The target is a copper(I)-binding protein from Hyphomicrobiales bacteria, possibly a single domain of it, and the binder is a 125-residue nanobody. All structures and binding outcomes here are computed predictions, not assay measurements.

Target sequence: MHFQQILLGACALLIAASAGPAKALAQQPGEASGGTVRVHSGFARATAGQALDTAAYLVITNTGLQPERLLYVETPSADRGELRQTSFNEDGAIETRRLRSISIPPGRTIRLKPGGEHVVLCGLAKPLAKNQRIPVTLTFAKAGRIDISLPVATAGARQPPS

Starting nanobody: QVQLVESGGGVVQPGRSLRLSCAASGSISGINFIGWYRQAPGKQRELVASIFLKFSVTNYADSVKGRFTISRDNSKNTMYLQMNSLKPEDTAVYYCYAIEDDYYSFFWDDDTDYWGQGTQVTVSS

This is the structural model for those sequences.
Amino acid sequence: MHFQQILLGACALLIAASAGPAKALAQQPGEASGGTVRVHSGFARATAGQALDTAAYLVITNTGLQPERLLYVETPSADRGELRQTSFNEDGAIETRRLRSISIPPGRTIRLKPGGEHVVLCGLAKPLAKNQRIPVTLTFAKAGRIDISLPVATAGARQPPS
Amino acid sequence: QVQLVESGGGVVQPGRSLRLSCAASGSISGINFIGWYRQAPGKQRELVASIFLKFSVTNYADSVKGRFTISRDNSKNTMYLQMNSLKPEDTAVYYCYAIEDDYYSFFWDDDTDYWGQGTQVTVSS
């Protein structure tokens, strides 16, 4: 009758797949996802001198078949986030304008980078220094709110910090 | 350079099935999004099924969910659209579609779309 106890001992509940809280997922700085949206290579620039505004950049992919839009950017570190586009006029001077949203068509990757579409964090509570991280919330039309931790790069950075 | 060639279209009665194929040739290693568009007479093209290959994410338009299945065979560089329970509203030219993009490159700005020539699907009594 010991054979049955061996079978009970082989009741291998060995794989208790414990699902941690949804926010327990480890995210690399400058990376996030939600719904069909994937974000990577995010960073903010350190402030130059006593400036109260700085730029932030990120790469956004829409993995779905419906159009997506980035609507808002918010952070406790600033009064507001703005979506802007940088361009050059006919005289070679830099111009910026505010955007109501940034469209991410189905299957497309949109790169917010220096010289193009980007985020401006306006009214910083404190200057940003290299190697800091700031919490940012991105609000997408379909995916909703996505939280991301942005590493702070140099004031002149043209790419994410390594 | 990628070329996409569709096959498998035809005329069928309502409730029947068709399977479309899309053969890809050329330098396909940079393709990260594939799918099927359709365009009915007098209407805009619509994306009805897709795969985002990097993450293996499949999506369907609501009008085809549960009836259409997108799949692929990596060994043949071929994508399929299985179309079951076909309706007259499914009548359209179906186009195979792909996007070439380097997902991880921060500086990439040369993404390219590729379109097949289209294959006619007609569902009528």

Residues are numbered sequentially along each chain, not by an antibody scheme. The target site includes the strand residues R38, H40, F43, V59, T61 and G107 to K113, along with loop residues such as S41, T63 to L65, Q159 and P160. The nanobody's CDR2 lies near T63, while its CDR3 follows the strand bearing R108 and R111. Each trial is compared with the parent sequence, the best design up to that point.

## Trial 1: F52Y and D113W

With F52Y and D113W, the variant's predicted grip on the target loosens greatly. In the parent, F52 of CDR2 rests against target T61, T63 and G107, and D113 of CDR3 forms a salt bridge with target R108. The mutations add a hydroxyl to the first and replace the second's charge with a bulky ring. The variant has no reliable pose, and either could be responsible.

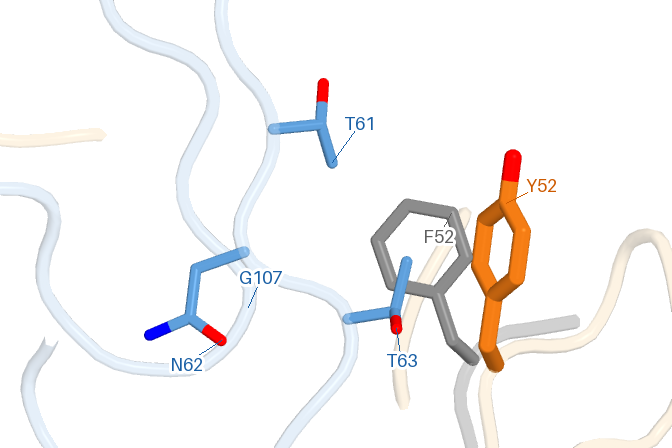
F52Y overlaid on the parent pose near target T61, T63 and G107, with the old side chain gray, the new one orange and target residues blue. In every panel, a dashed line is a polar contact in that particular model; the text counts only contacts that most of the models share.

## Trial 2: Y103F

Y103F in CDR3 sharply lowers predicted affinity. Phenylalanine keeps tyrosine's contacts with target H40 and T61, including the backbone hydrogen bond to H40, but loses touch with R38. Binder D111 gains a salt bridge with target R111. The hydroxyl may help an aromatic ring sit beside R38, though these modest changes hardly explain so large a drop.

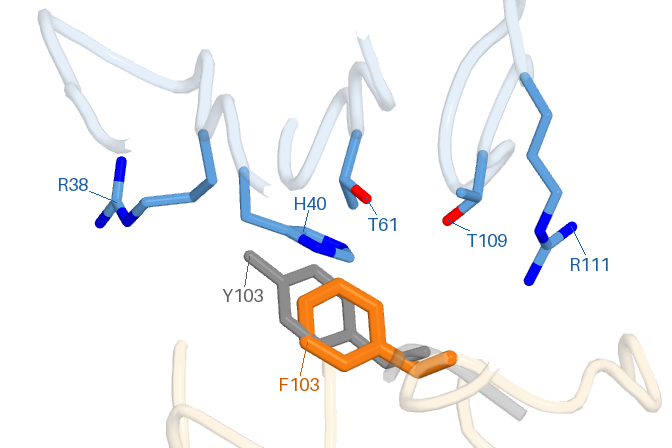
Y103F beside target R38, H40 and T61.

## Trial 3: F52D and Y103A

It would seem that F52D with Y103A leaves predicted affinity much lower. Both rings normally touch target T61. Aspartate brings a charge to an uncharged patch, and alanine leaves little side chain to reach R38 or H40. No dependable pose emerges, and the two effects cannot be separated.

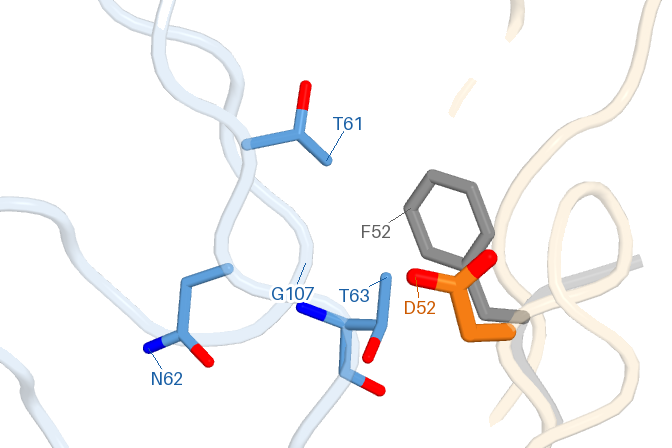
F52D superimposed on the parent pose near target T61, T63 and G107.

## Trial 4: N59H and Y103S

Given N59H and Y103S, the variant is expected to fall far short of the parent sequence in binding. In CDR2, N59 hydrogen-bonds to the backbone of target T63 and lies against G64 and L65. Histidine may not reproduce that geometry, while serine removes the ring at 103. The variant cannot be placed with confidence, so the cause remains open.

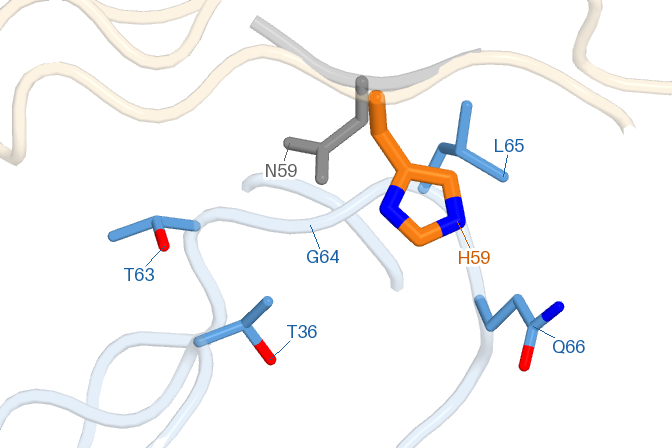
N59H overlaid on the parent pose by target T63, G64 and L65.

## Trial 5: Y104A

Predicted binding strength for Y104A seems about level with the parent sequence. This CDR3 position only grazes target H40, whether it holds tyrosine or alanine, which suggests that the ring contributes little here. The mutation is not carried forward.

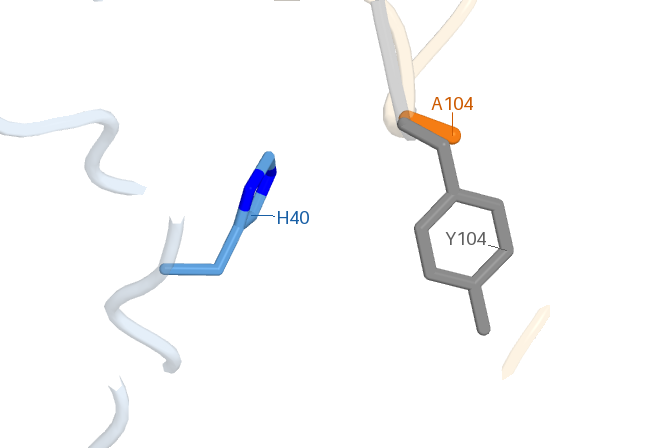
Y104A next to target H40.

## Trial 6: D101Q

The modelled grip of the D101Q variant loosens. In CDR3, D101 hydrogen-bonds to target T109 and forms a salt bridge with R111. Neutral glutamine still bonds to T109, now also through that residue's backbone, but cannot keep the salt bridge. Binder D109 pairs with R111 instead, and binder W108 stops resting against it. In this parent, the new bonds apparently do not make up for the losses.

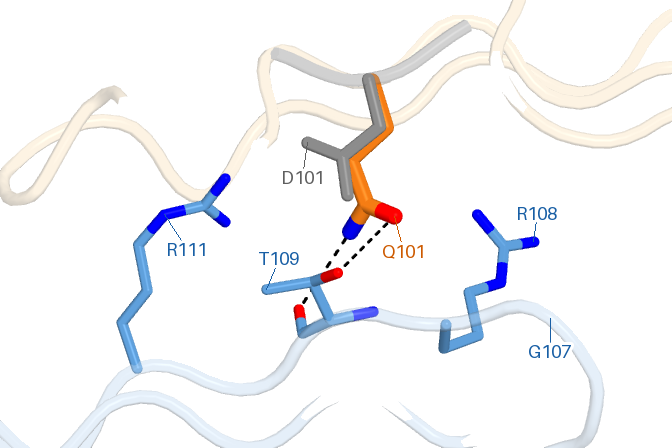
D101Q near target T109 and R111.

## Trial 7: N59H and F106Y

Together, N59H and F106Y greatly reduce predicted affinity. In the parent, F106 of CDR3 nestles among target S41, F43, V59, K113, P114, Q159 and P160, whereas tyrosine reaches only Q159. H59 gives up the T63 to L65 loop and touches target T36. A hydroxyl may suit the partly nonpolar pocket poorly, but both positions lose their footing and neither mutation is tested alone.

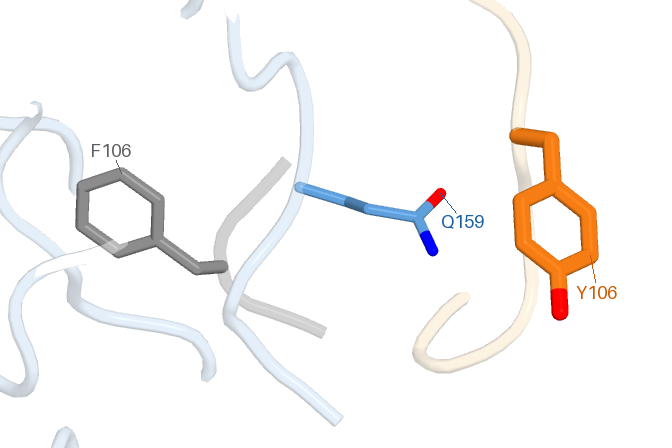
F106Y near target Q159, with the parent binder laid onto the new pose.

## Trial 8: D113N

D113N appears to leave predicted affinity far lower. Asparagine is close to aspartate in size but lacks the charge needed for the salt bridge with target R108, and the variant finds no trustworthy pose. Because this mutation stands alone, it suggests that the charge pair helps hold CDR3 in place.

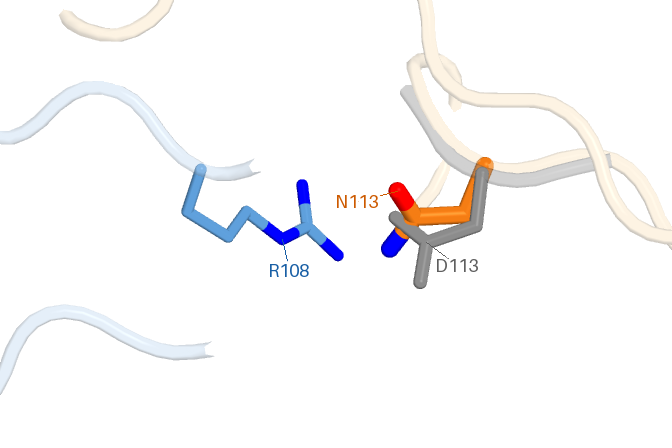
D113N superimposed on the parent pose beside target R108.

## Trial 9: V57P

Given V57P in CDR2, the variant is expected to bind much more weakly than the parent sequence. Valine only brushes target R38 and T63, and proline makes no consistent contact. The pose shifts: binder F33 and I99 leave target G107, I99 also leaves R108, and binder Y37 hydrogen-bonds to the backbone of P106 and G107. Proline restricts the backbone and lacks an amide hydrogen, so it probably acts by distorting CDR2.

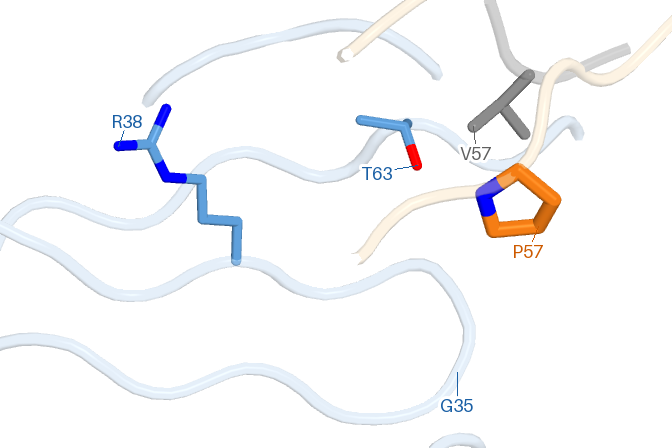
V57P near target G35, R38 and T63.

## Trial 10: F33M and F106R

Computed binding strength with F33M and F106R is far below that of the parent sequence. Flexible methionine replaces the CDR1 ring that covers target G107. Arginine brings a positive charge to the pocket lined by target F43 and V59, close to the like-charged K113. Either could disrupt the fit, and no convincing pose is available to distinguish them.

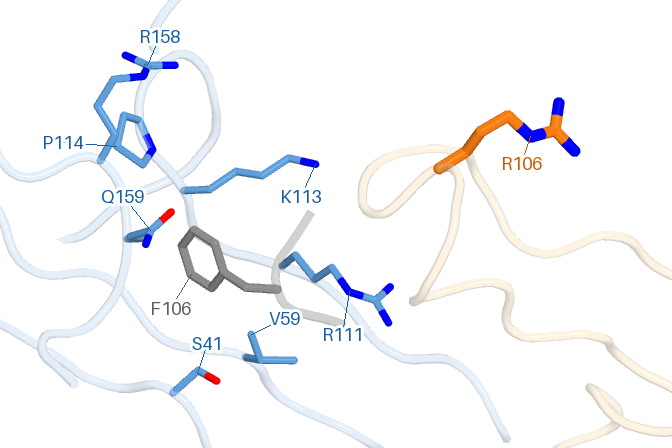
F106R overlaid on the parent pose among target S41, V59, K113 and Q159.

## Trial 11: Y103L

The predicted grip of the Y103L variant weakens. Leucine touches target T61 and T109 but loses tyrosine's contacts with R38 and H40, including the backbone hydrogen bond. Binder F55 gains contact with T61, while D101 loses its hydrogen bond to T109. Leucine may intrude on that neighbouring bond, although the loss is milder than with phenylalanine.

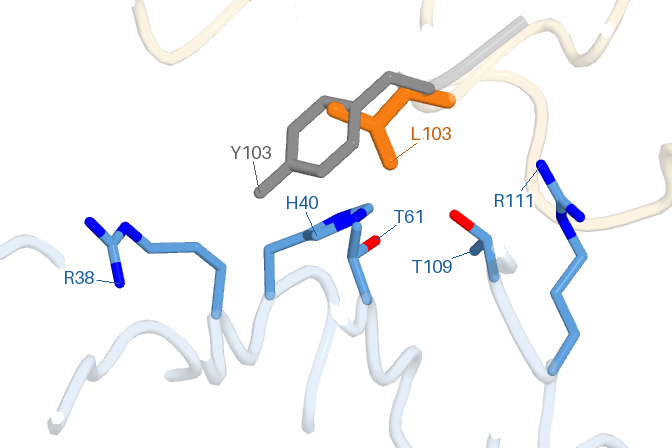
Y103L among target R38, H40, T61 and T109.

## Trial 12: F55Q and D101N

F55Q with D101N lowers predicted affinity severely. The first removes a CDR2 ring lying against target R38 and T63, and the second removes the charge that pairs with target R111. The pose is too uncertain to show whether the amides make replacement contacts or which mutation costs more.

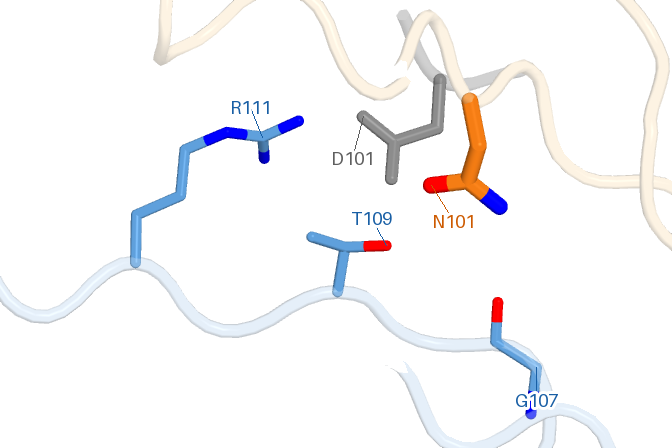
D101N superimposed on the parent pose near target G107, T109 and R111.

## Trial 13: F33V

It would seem that F33V leaves modelled affinity much lower, and no credible pose remains. Target G107 has no side chain, so the flat ring of binder F33 can lie close to its backbone. Short, branched valine probably cannot cover the same surface.

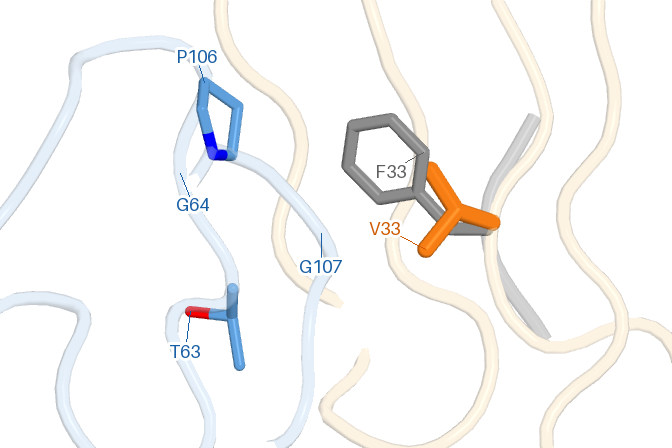
F33V overlaid on the parent pose near target P106 and G107.

## Trial 14: F52H and Y103V

Given F52H and Y103V, the variant is expected to surpass the parent sequence in binding. Histidine keeps contact with target T61 and T63 but not G107. Valine touches only H40, giving up R38, T61 and the backbone hydrogen bond, while binder F55 gains contact with T61. Smaller side chains may let the loops settle differently around T61, but the contacts do not clearly explain the gain, and neither mutation can be credited alone. Both are carried into the new parent sequence.

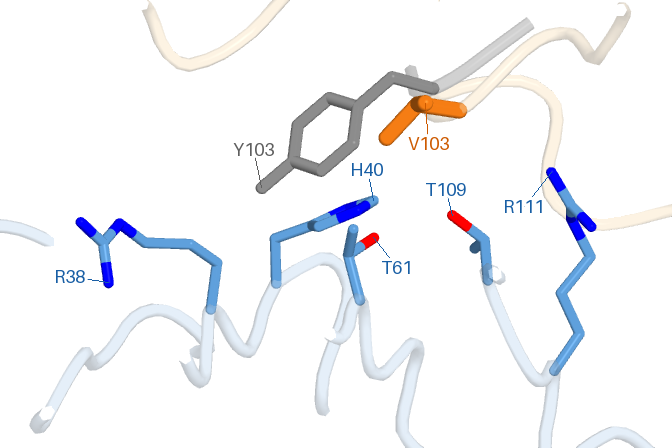
Y103V among target R38, H40 and T61.

## Trial 15: D101Q

With D101Q added to the H52 and V103 parent, predicted binding strength rises. Here D101 hydrogen-bonds to target T109 but has no salt bridge with R111. Glutamine keeps the T109 bond and also reaches the backbone of G107. Binder F55 gains target H40, Y104 forms a backbone hydrogen bond to S41, and F106 gains Y57. Contacts are lost between V103 and H40 and between F106 and P114, as is the salt bridge from binder D111 to R108.

The same mutation lowers predicted affinity in trial 6, plausibly because it removes a salt bridge there and has none to remove here. This time it is kept.

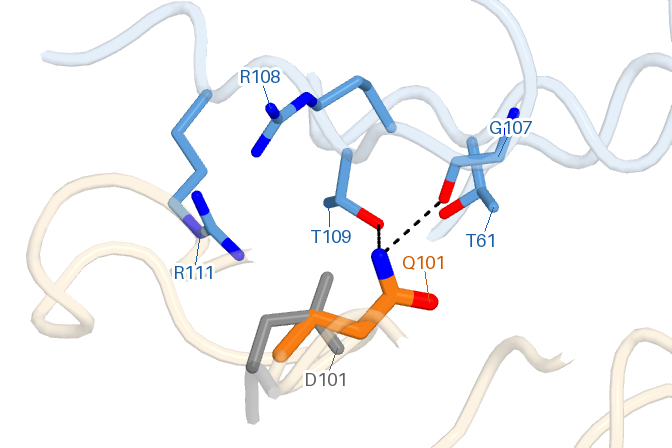
D101Q near target G107, T109 and R111.

## Final design and target preferences

The best design carries F52H, D101Q and Y103V. It has a confidently modelled interface and is predicted to bind better than the starting nanobody.

Final sequence: QVQLVESGGGVVQPGRSLRLSCAASGSISGINFIGWYRQAPGKQRELVASIHLKFSVTNYADSVKGRFTISRDNSKNTMYLQMNSLKPEDTAVYYCYAIEQDVYSFFWDDDTDYWGQGTQVTVSS

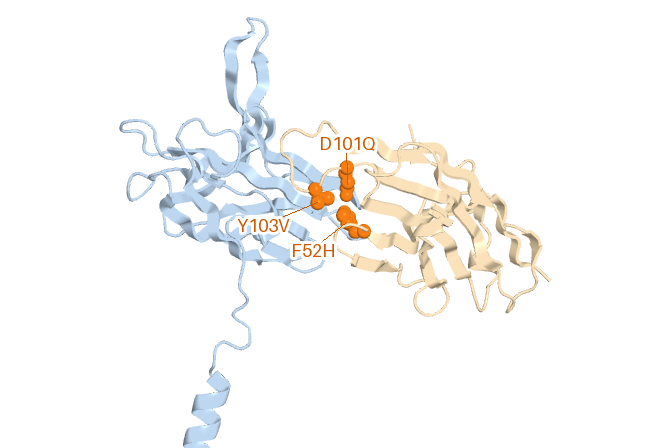
The final complex, with the target pale blue, the binder pale orange and the side chains of F52H, D101Q and Y103V as orange spheres.

The predictions favor a flat aromatic side chain at binder 33 over target G107 and an acidic one at 113 opposite R108, both supported by single mutations. They also appear to favor F106 in the pocket around target F43 and V59, F55 across R38, H40, T61 and T63, and N59 bonding to the T63 backbone, though these positions are changed only in pairs. Along the target strand, binder D102, S105 and D109 make backbone hydrogen bonds with R111, and D111 supplies an opposing charge.

Positions 52, 101 and 103 are best considered together. Histidine at 52 with valine at 103 is favored, and in that setting so is glutamine at 101, whose longer amide spans target G107 and T109. Position 104 tolerates alanine in the starting design. The predictions argue against proline at 57, valine at 33, loss of charge at 113, and phenylalanine or leucine as a lone replacement at 103.